The target was a helix-turn-helix transcriptional regulator from Bacteroidales, possibly a single domain of the full protein. Its binding site was a mostly helical surface, with hydrophobic side chains flanked by charged and polar ones.

Target sequence: MNEKKMEELIKKYSAIDRCPIRNVISHFSSKWGILILLVLGEAEKLRFNEIYKILPDISPKVLSSTLKSLEQDKLVTRTIYATIPPKVEYRISEDGRTLLPILQELSQWGLMKMAKE

Starting design, a 94-residue helical minibinder: SKEEKEKKIFILYSLLFSAASSSHKKFNKEEIYRIYAIAKKHGLEKEFIKMLSSRIEFLELKKKYGILSPEEAKVKKKLAKILEKFKKKQKKNS

A model of the two together, with the target as the first chain:
């Protein structure tokens, strides 16, 4: 292996930002990130309390931290309207929307596995 | 295990909230009963009923925002009837 090839391998695997699958996997260590994306993909926009109401098993703390994580990775956008009281809305981003077909297929695969057990 | 149960619950939730399953042309009452049978086999009947309620509430929310299609409105009615049927079974079996 020559020195140039070694350098290329180091750059490829050292750049966490340039490894898209690692970025996606970090959001799916919890089921809630997947479910929030599926819900937002179907409803054009939702407020925090509306997401919480649809996913009643989630705690407000987990919902808040999951939404923050999804926003930081640009899978969800958060819009704050300067009303009284302030209105905060969440939407799936274009990048997040590209994941929806994959998540739907994963869900179907999971059901098939459950049926065979 | 607790972790395995949570994975199964996730799978059931994702199917009931999936954008593909909200496709009006893919709705199938028999598919809902099939998912119910799988949930029951795994001891998750109560969770399935809860999830079905959550899906119906989600469709109500879409109606509030004016994005509930006529086909989705028909689906909501069918799911409500199915939910009432399951609730009656649960009462009689308790």
């Amino acid at each position: 292996m020559n020195e140039k090839k070694m350098e290329e391998l180091i750059k490829k695997y050292s750049a966490i930002d340039r490894c898209p699958i690692r970025n996606v996997i970090s959001h799916f260590s919890s089921k809630w990130g997947i479910l929030i994306l599926l819900v937002l993909g179907e409803a054009e926009k939702l407020r925090f309390n509306e997401i919480y109401k649809i996913l009643p098993d989630i705690s407000p703390k987990v919902l808040s931290s999951t939404l923050k994580s999804l926003e930081q990775d640009k899978l969800v956008t958060r819009t704050i309207y300067a009303t009284i009281p302030p209105k905060v809305e969440y939407r799936i981003s274009e990048d997040g929307r590209t994941l929806l077909p994959i998540l739907q297929e994963l869900s179907q695969w999971g059901l098939m596995k459950m049926a065979k057990e | 295990s607790k972790e395995e149960k949570e994975k199964k619950i996730f799978i059931l939730y994702s199917l009931l909230f999936s954008a593909a399953s909200s496709s009006h042309k893919k709705f199938n009452k028999e598919e809902i009963y099939r998912i119910y049978a799988i949930a029951k086999k795994h001891g998750l009947e109560k969770e399935f009923i809860k999830m079905l309620s959550s899906r119906i509430e989600f469709l109500e929310l879409k109606k509030k925002y004016g994005i509930l299609s006529p086909e989705e409105a028909k689906v909501k009615k069918k799911l409500a009837k199915i939910l009432e049927k399951f609730k009656k079974k649960q009462k009689k079996n308790s």

All structures and binding effects described here were computed, and none was measured. In each round, a script made mutations in the binder and compared the variant with the reference, the best design up to that point.

Round 1 combined E6R, S14R and F58L. E6 had grazed target K31, S14 had hydrogen-bonded to target S107, and F58 had rested on target V39, E42, A43 and I54. The set was predicted to be very harmful, leaving no reliable binding arrangement. Arginine at 14 may have been too long and charged for its surroundings.

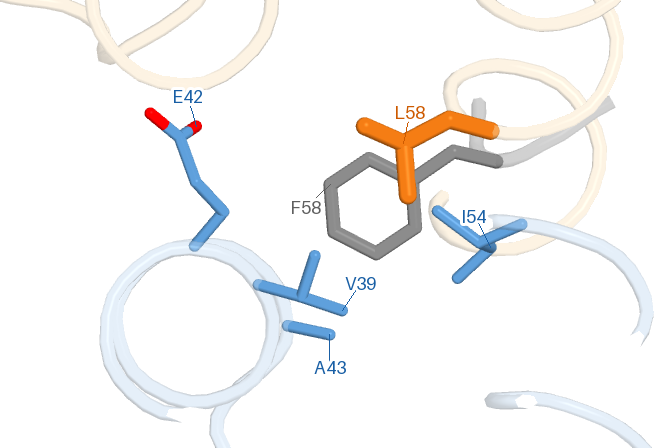
F58L beside target V39, E42, A43 and I54, with the old side chain gray, the new one orange and target residues blue. Dashes in these pictures mark polar contacts in a single prediction; the text follows the consensus of the predictions, so the two can differ.

Round 2 paired L15V with R34L. L15 had lain against target S107, Q108 and L111, and R34 had brushed that same leucine. Predicted affinity decreased sharply, and the binder could not be placed with confidence. Valine, short and less suited to helices, perhaps could not cover the patch.

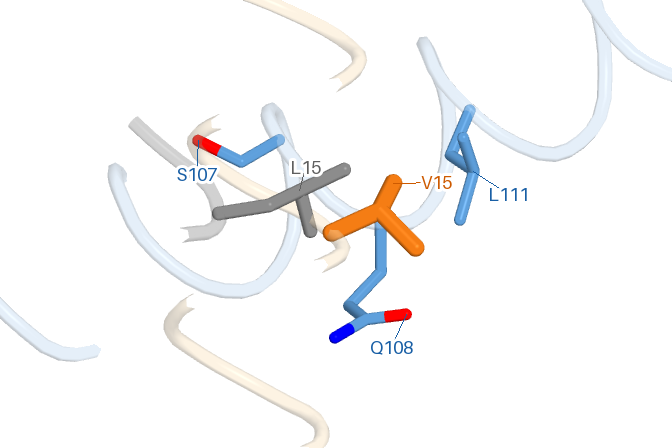
L15V, laid onto the earlier design's pose, near target S107, Q108 and L111.

Round 3 tried K41R and K64F. K41 had hydrogen-bonded to the backbone of target A115 and E117, while K64 had only skimmed target E50. The pair was predicted to be harmless but no real gain, so the reference stayed. R41 added a bond to the backbone of target M114, and F64 made no lasting contact. Lysine and arginine both donate hydrogen bonds, which probably made them interchangeable here.

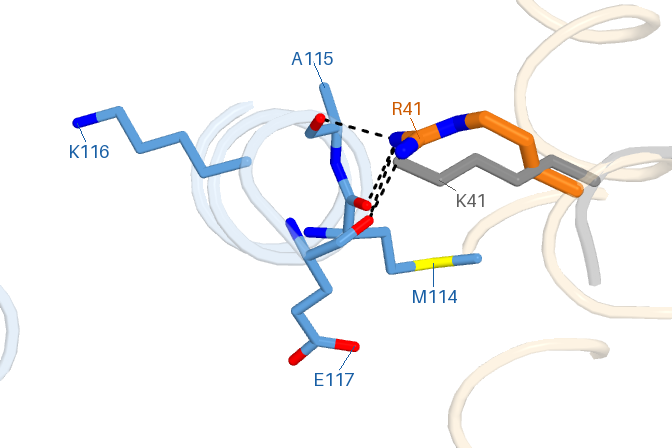
K41R with target M114, A115, K116 and E117.

Round 4 introduced Y13N, K62Y and K64R. Y13 had leaned on target L35, and the lysines had lightly touched target E42 and E50, respectively. The modelled interface deteriorated severely, with no dependable pose. Replacing an aromatic ring with a small amide beside a leucine was one plausible cause.

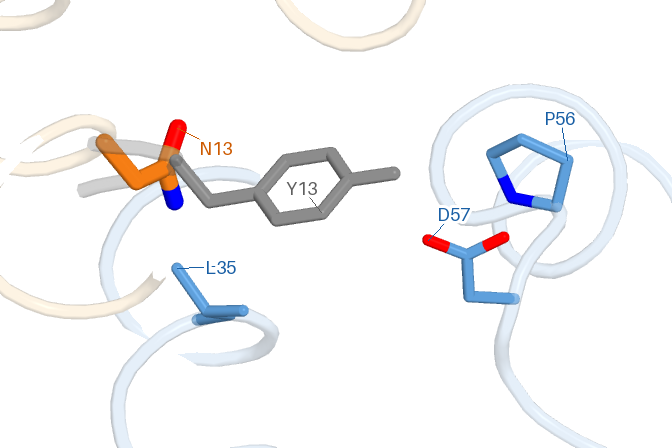
Y13N, laid onto the earlier design's pose, near target L35, P56 and D57.

Round 5 made I11Q, F17V and H42T. I11 had sat against target G110, L111 and M114, and F17 against target V39. H42 had touched target M114 and E117, hydrogen-bonding to the methionine's backbone. This variant was predicted to bind far more weakly, and its placement was uncertain. Each mutation made a contacting side chain smaller or more polar, so any could have contributed.

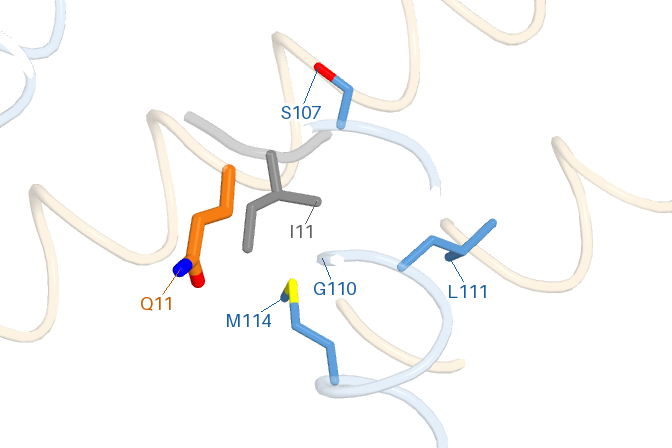
I11Q with target S107, G110, L111 and M114.

Round 6 grouped S18T, R34L and I67L. S18 and R34 had made faint contact with target Q104 and L111, respectively, and I67 had rested on target A43. Predicted affinity decreased steeply, and no convincing complex emerged. These modest contacts did not explain the loss, although R34L was shared with round 2.

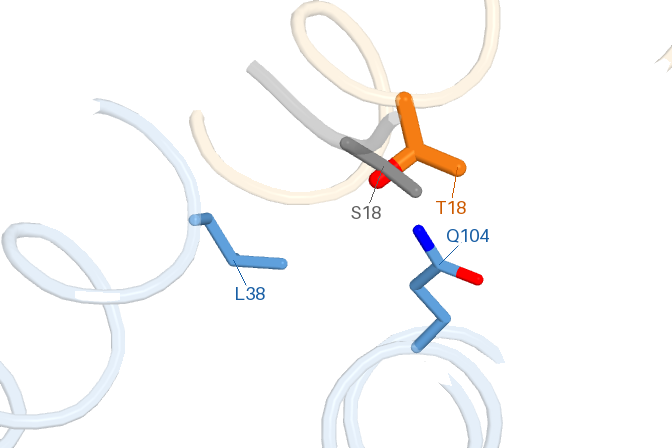
S18T with target L38 and Q104.

Round 7 tested K8G, A19L and F58L. K8 had touched target M114 and formed a salt bridge with target E117. A19 had no regular partner, and F58 had covered the patch around target V39 and I54. The mutations were predicted to weaken binding greatly, leaving the pose unresolved. Glycine removed the salt-bridging side chain and may have loosened the first helix.

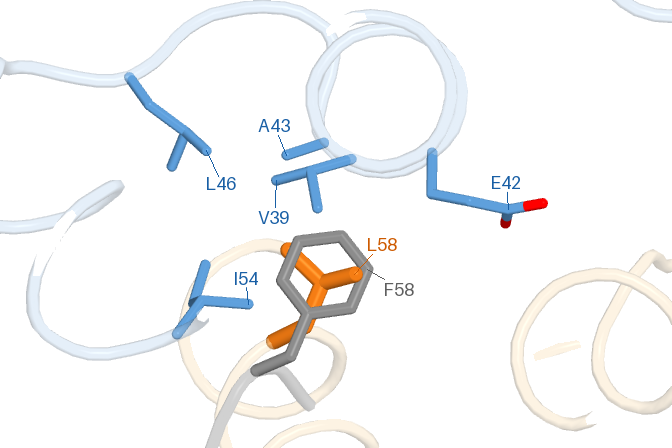
F58L with target V39, E42, A43, L46 and I54.

Round 8 brought together I11V, S14F and F58L. I11 had contacted target G110, L111 and M114, S14 had bonded to target S107, and F58 had spanned target V39, E42, A43 and I54. The modelled interface improved greatly, and this variant became the reference.

F14 reached target I34, L38, L103, L106 and S107. V11 kept only target M114, L58 kept target E42 and I54, and binder K62 gained a salt bridge to target E42. The likeliest source of the gain was the new ring filling a hydrophobic pocket that serine had left open, though it was never tested alone. F58L had also been in two losing sets, a reminder that a group's result says little about each member.

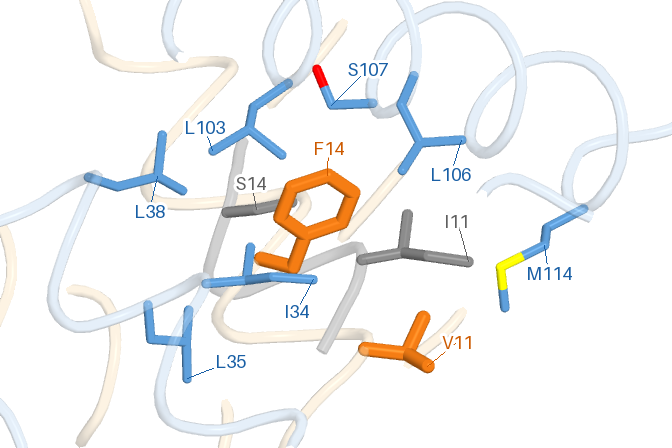
S14F and I11V with target I34, L35, L38, L103, L106, S107 and M114.

Round 9 applied H24Y, L58V and L61W. H24 had touched target Q104, L58 target E42 and I54, and L61 target E50 and I54. The variant was predicted to bind more weakly. Yet all the new side chains reached further partners: Y24 added target L100 and P101, V58 target V39 and A43, and W61 target L46. Binder K62 lost its salt bridge, which may have mattered, but broader contact evidently did not guarantee a better fit.

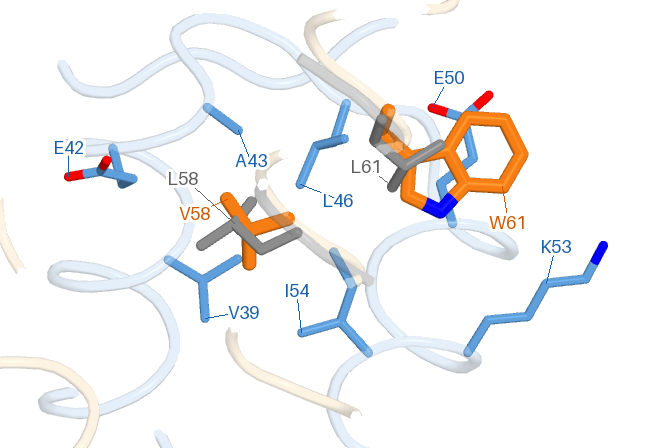
L58V and L61W with target V39, E42, A43, L46, E50, K53 and I54.

Round 10 combined H24S and S54W. H24 had rested on target Q104, and S54 had hydrogen-bonded to the backbone of target I54. Predicted affinity decreased substantially. S24 lost contact, W54 lay against target W32, L55, P56 and D57, and the binder shifted. The bulky tryptophan may have pushed it out of its earlier fit.

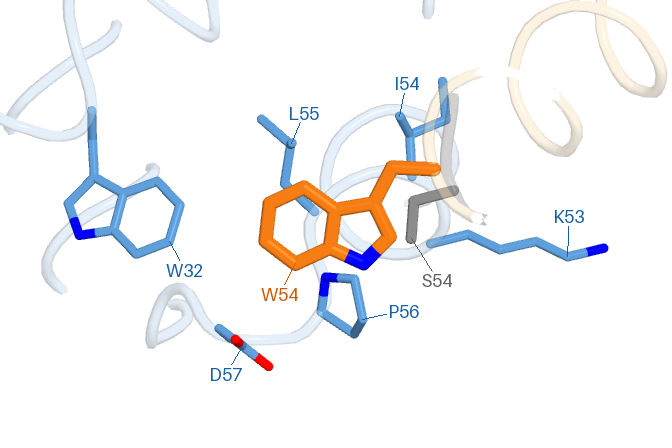
S54W with target W32, K53, I54, L55, P56 and D57.

Round 11 made Y13L, F17Q and I67L. Y13 had contacted target L35, L55 and D57, hydrogen-bonding to the last. F17 had met target V39, I54 and L55, and I67 target A43 and E44. Together they were predicted to be very harmful. L13 retained only target L35, Q17 scarcely reached target V39, and L67 held only target E44. Removing both rings probably uncovered much of this hydrophobic surface.

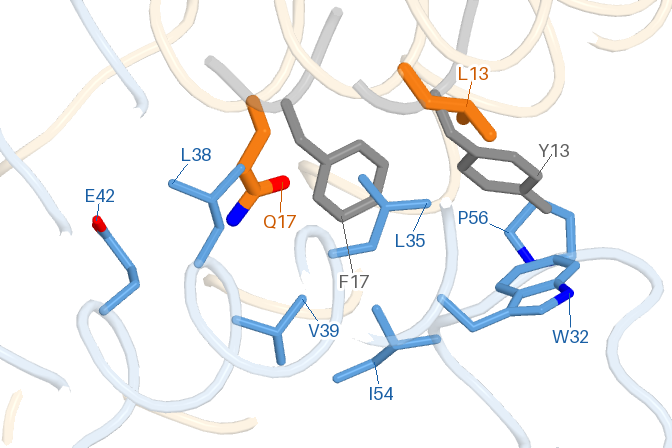
Y13L and F17Q with target W32, L35, L38, V39, E42, I54 and P56.

Round 12 tried E6Y, F17L and E31M. E6 had no consistent partner, F17 had lain on target V39, I54 and L55, and E31 on target L111. Binding was predicted to weaken drastically, and no trustworthy pose remained. Leucine, like valine and glutamine before it, may have been unable to stand in for the ring at 17.

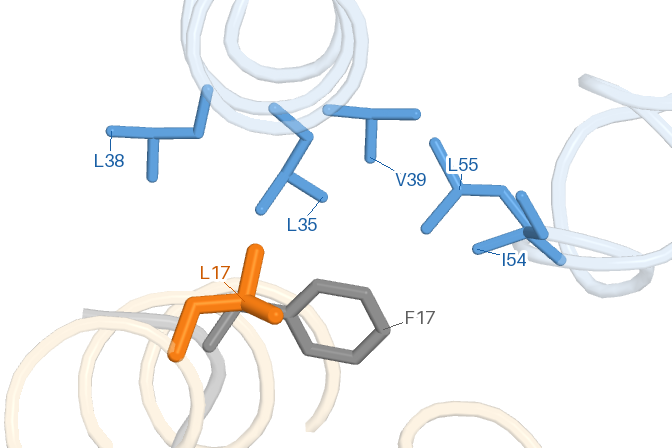
F17L, laid onto the earlier design's pose, near target L35, L38, V39, I54 and L55.

Round 13 paired F10I with L61I. F10 had touched target K31 and L35, and L61 target E50 and I54. Predicted affinity increased, making this the reference. I10 contacted target K31 and W32, binder Y13 also reached that tryptophan, and I61 kept the leucine's partners. A smaller side chain at 10 perhaps let the helix settle better, but the two mutations were not separated.

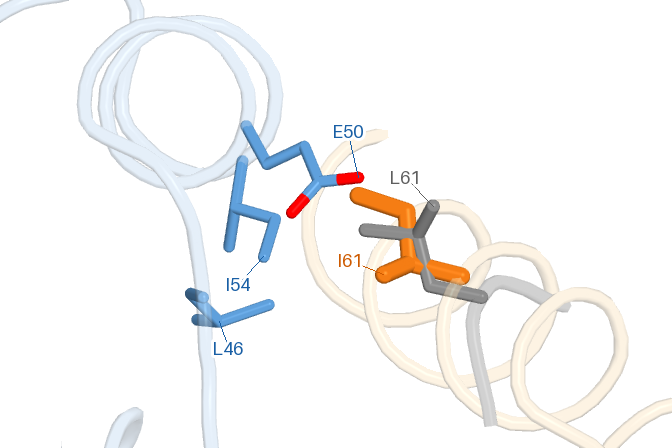
L61I with target L46, E50 and I54.

Round 14 tested E31Q and E72L. E31 had brushed target Q108 and L111, and E72 had sat near the like charge of target E42. The modelled interface deteriorated. Q31 made no stable contact, L72 only grazed target E42, and binder E6 lost a salt bridge it had by then formed with target K31. Any relief of repulsion was apparently outweighed.

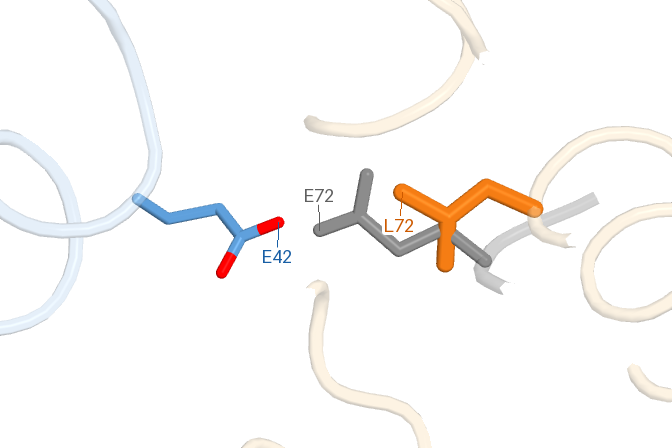
E72L with target E42.

Round 15 introduced E31H, I38A and E57N. E31 had lightly met target Q108 and L111, and I38 had leaned on target M114. E57 had touched target K53 and I54, forming a salt bridge with the lysine. The variant was predicted to bind much more weakly. H31 and A38 made only glancing contacts, while N57 stayed on target I54 and bonded to the backbone of target K53. Losing both hydrophobic bulk and a charge pair was a likely cause.

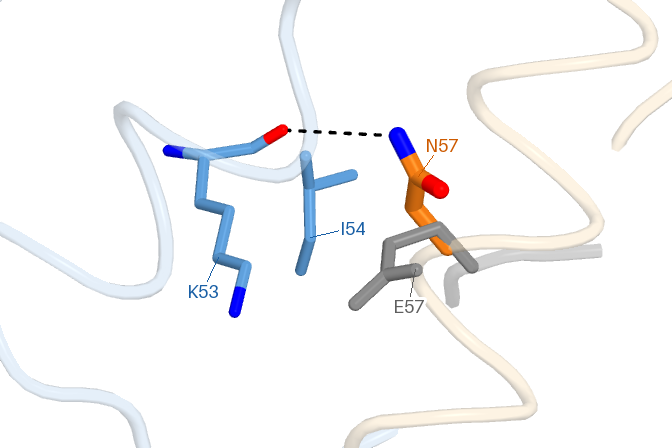
E57N with target K53 and I54.

Round 16 combined E6Y and E31P. E6 had formed a salt bridge with target K31, and binder E31 had skimmed target Q108 and L111. Predicted affinity decreased a great deal. Y6 still touched the lysine but could not pair with its charge, and P31 had no regular contact. Proline may also have distorted the second helix.

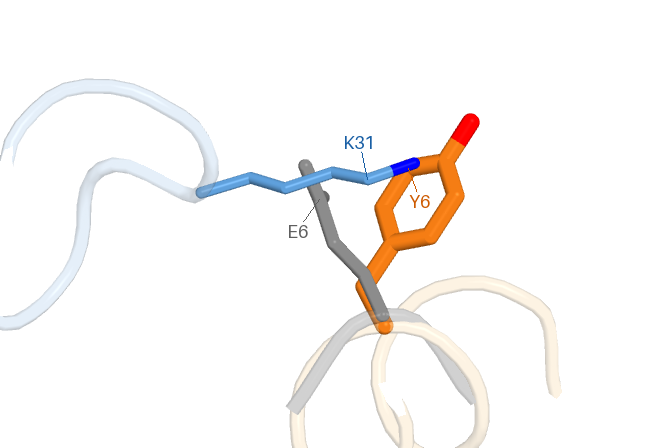
E6Y with target K31, the old binder laid onto the new pose.

Round 17 made L58G, L59Q and I61F. L58 had rested on target E42 and I54, L59 had grazed target E42, and I61 had met target E50 and I54. The modelled interface deteriorated badly, with no credible placement. Glycine probably left a gap and weakened the helix, while phenylalanine at 61, like tryptophan earlier, may have been too large.

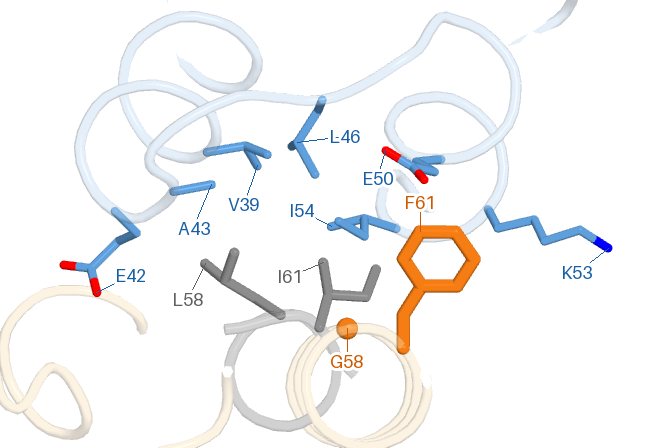
I61F and L58G with target V39, E42, A43, L46, E50, K53 and I54.

Round 18 applied E6D, L15Q and N93E. E6 had paired with target K31, L15 had lain on target S107, G110 and L111, and N93 had no steady partner. The set was predicted to strengthen binding and became the reference.

D6 preserved the salt bridge, and E93 stayed clear of the target. Q15 lay along target S107, Q108 and L111 and hydrogen-bonded to the serine. Glutamine plausibly suited this partly polar patch by offering an amide along with the reach that valine lacked. The contacts of binder I10 and Y13 with target W32 disappeared, suggesting they were dispensable.

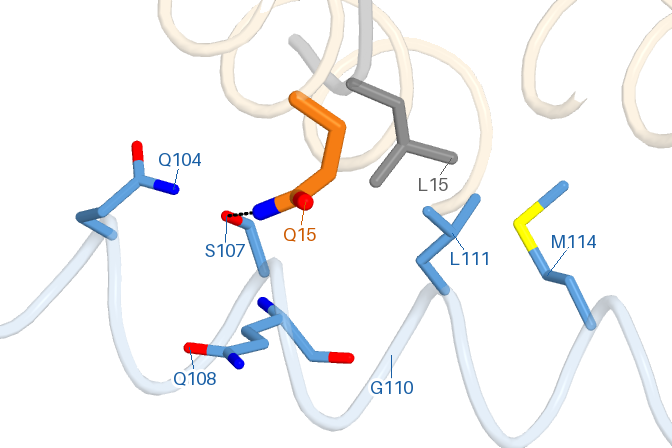
L15Q with target Q104, S107, Q108, G110, L111 and M114.

Round 19 tried K26P, S53K and K92A, all at positions without sustained target contact. The mutations were predicted to be harmful. The new residues made no lasting contacts either, and binder I61 lost touch with target L46. The contacts explained little, and an indirect effect on the binder's shape was possible.

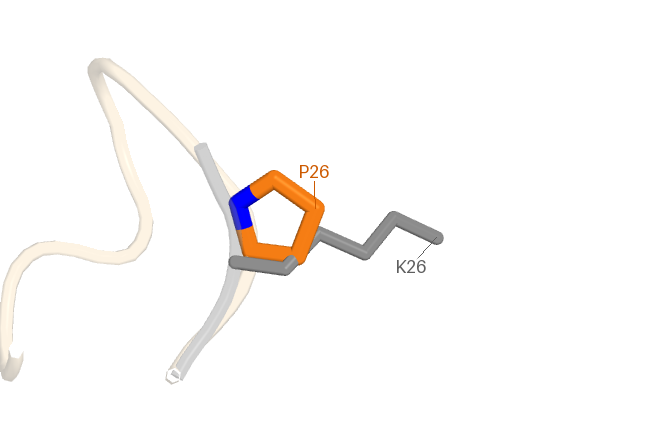
K26P, with no target residue close enough to be drawn.

The best design was therefore the round 18 variant, carrying E6D, F10I, I11V, S14F, L15Q, F58L, L61I and N93E. It was predicted to bind far more tightly than the starting design, with a confidently modelled interface.

Final sequence: SKEEKDKKIIVLYFQLFSAASSSHKKFNKEEIYRIYAIAKKHGLEKEFIKMLSSRIELLEIKKKYGILSPEEAKVKKKLAKILEKFKKKQKKES

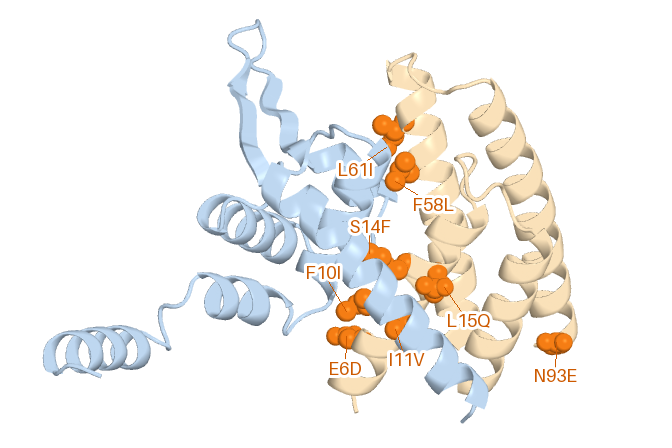
The whole final complex, with the target pale blue, the binder pale orange and side chains that differ from the start as orange spheres.

Although mutations were always tested in groups, the predictions favored a consistent pattern. At the center, the binder's first helix presented aromatic rings: F14 in the pocket of target I34, L38, L100 and L103, with Y13 and F17 on the surface around target L35 and L38. Medium-sized aliphatic side chains suited the flanks, with binder I10 by target I34, V11 and I38 by target L111 and M114, and L58 and I61 around target I54.

Around this core, the predictions favored matched polar groups. Binder Q15 bonded to target S107, and Y65 to target E50. An acid at binder position 6 faced target K31, while binder K50 and R55 paired with target D57 and E42. Lysine or arginine at 41, together with H42, bonded to the backbone at the target's C-terminal end.

The predictions disfavored sets that removed the rings at binder positions 13 or 17, put large aromatics at 54 or 61, cut 38 or 58 down to alanine or glycine, or placed glycine or proline within a helix. Every set that replaced binder H24, E31 or R34 also lost, so even peripheral positions deserved caution.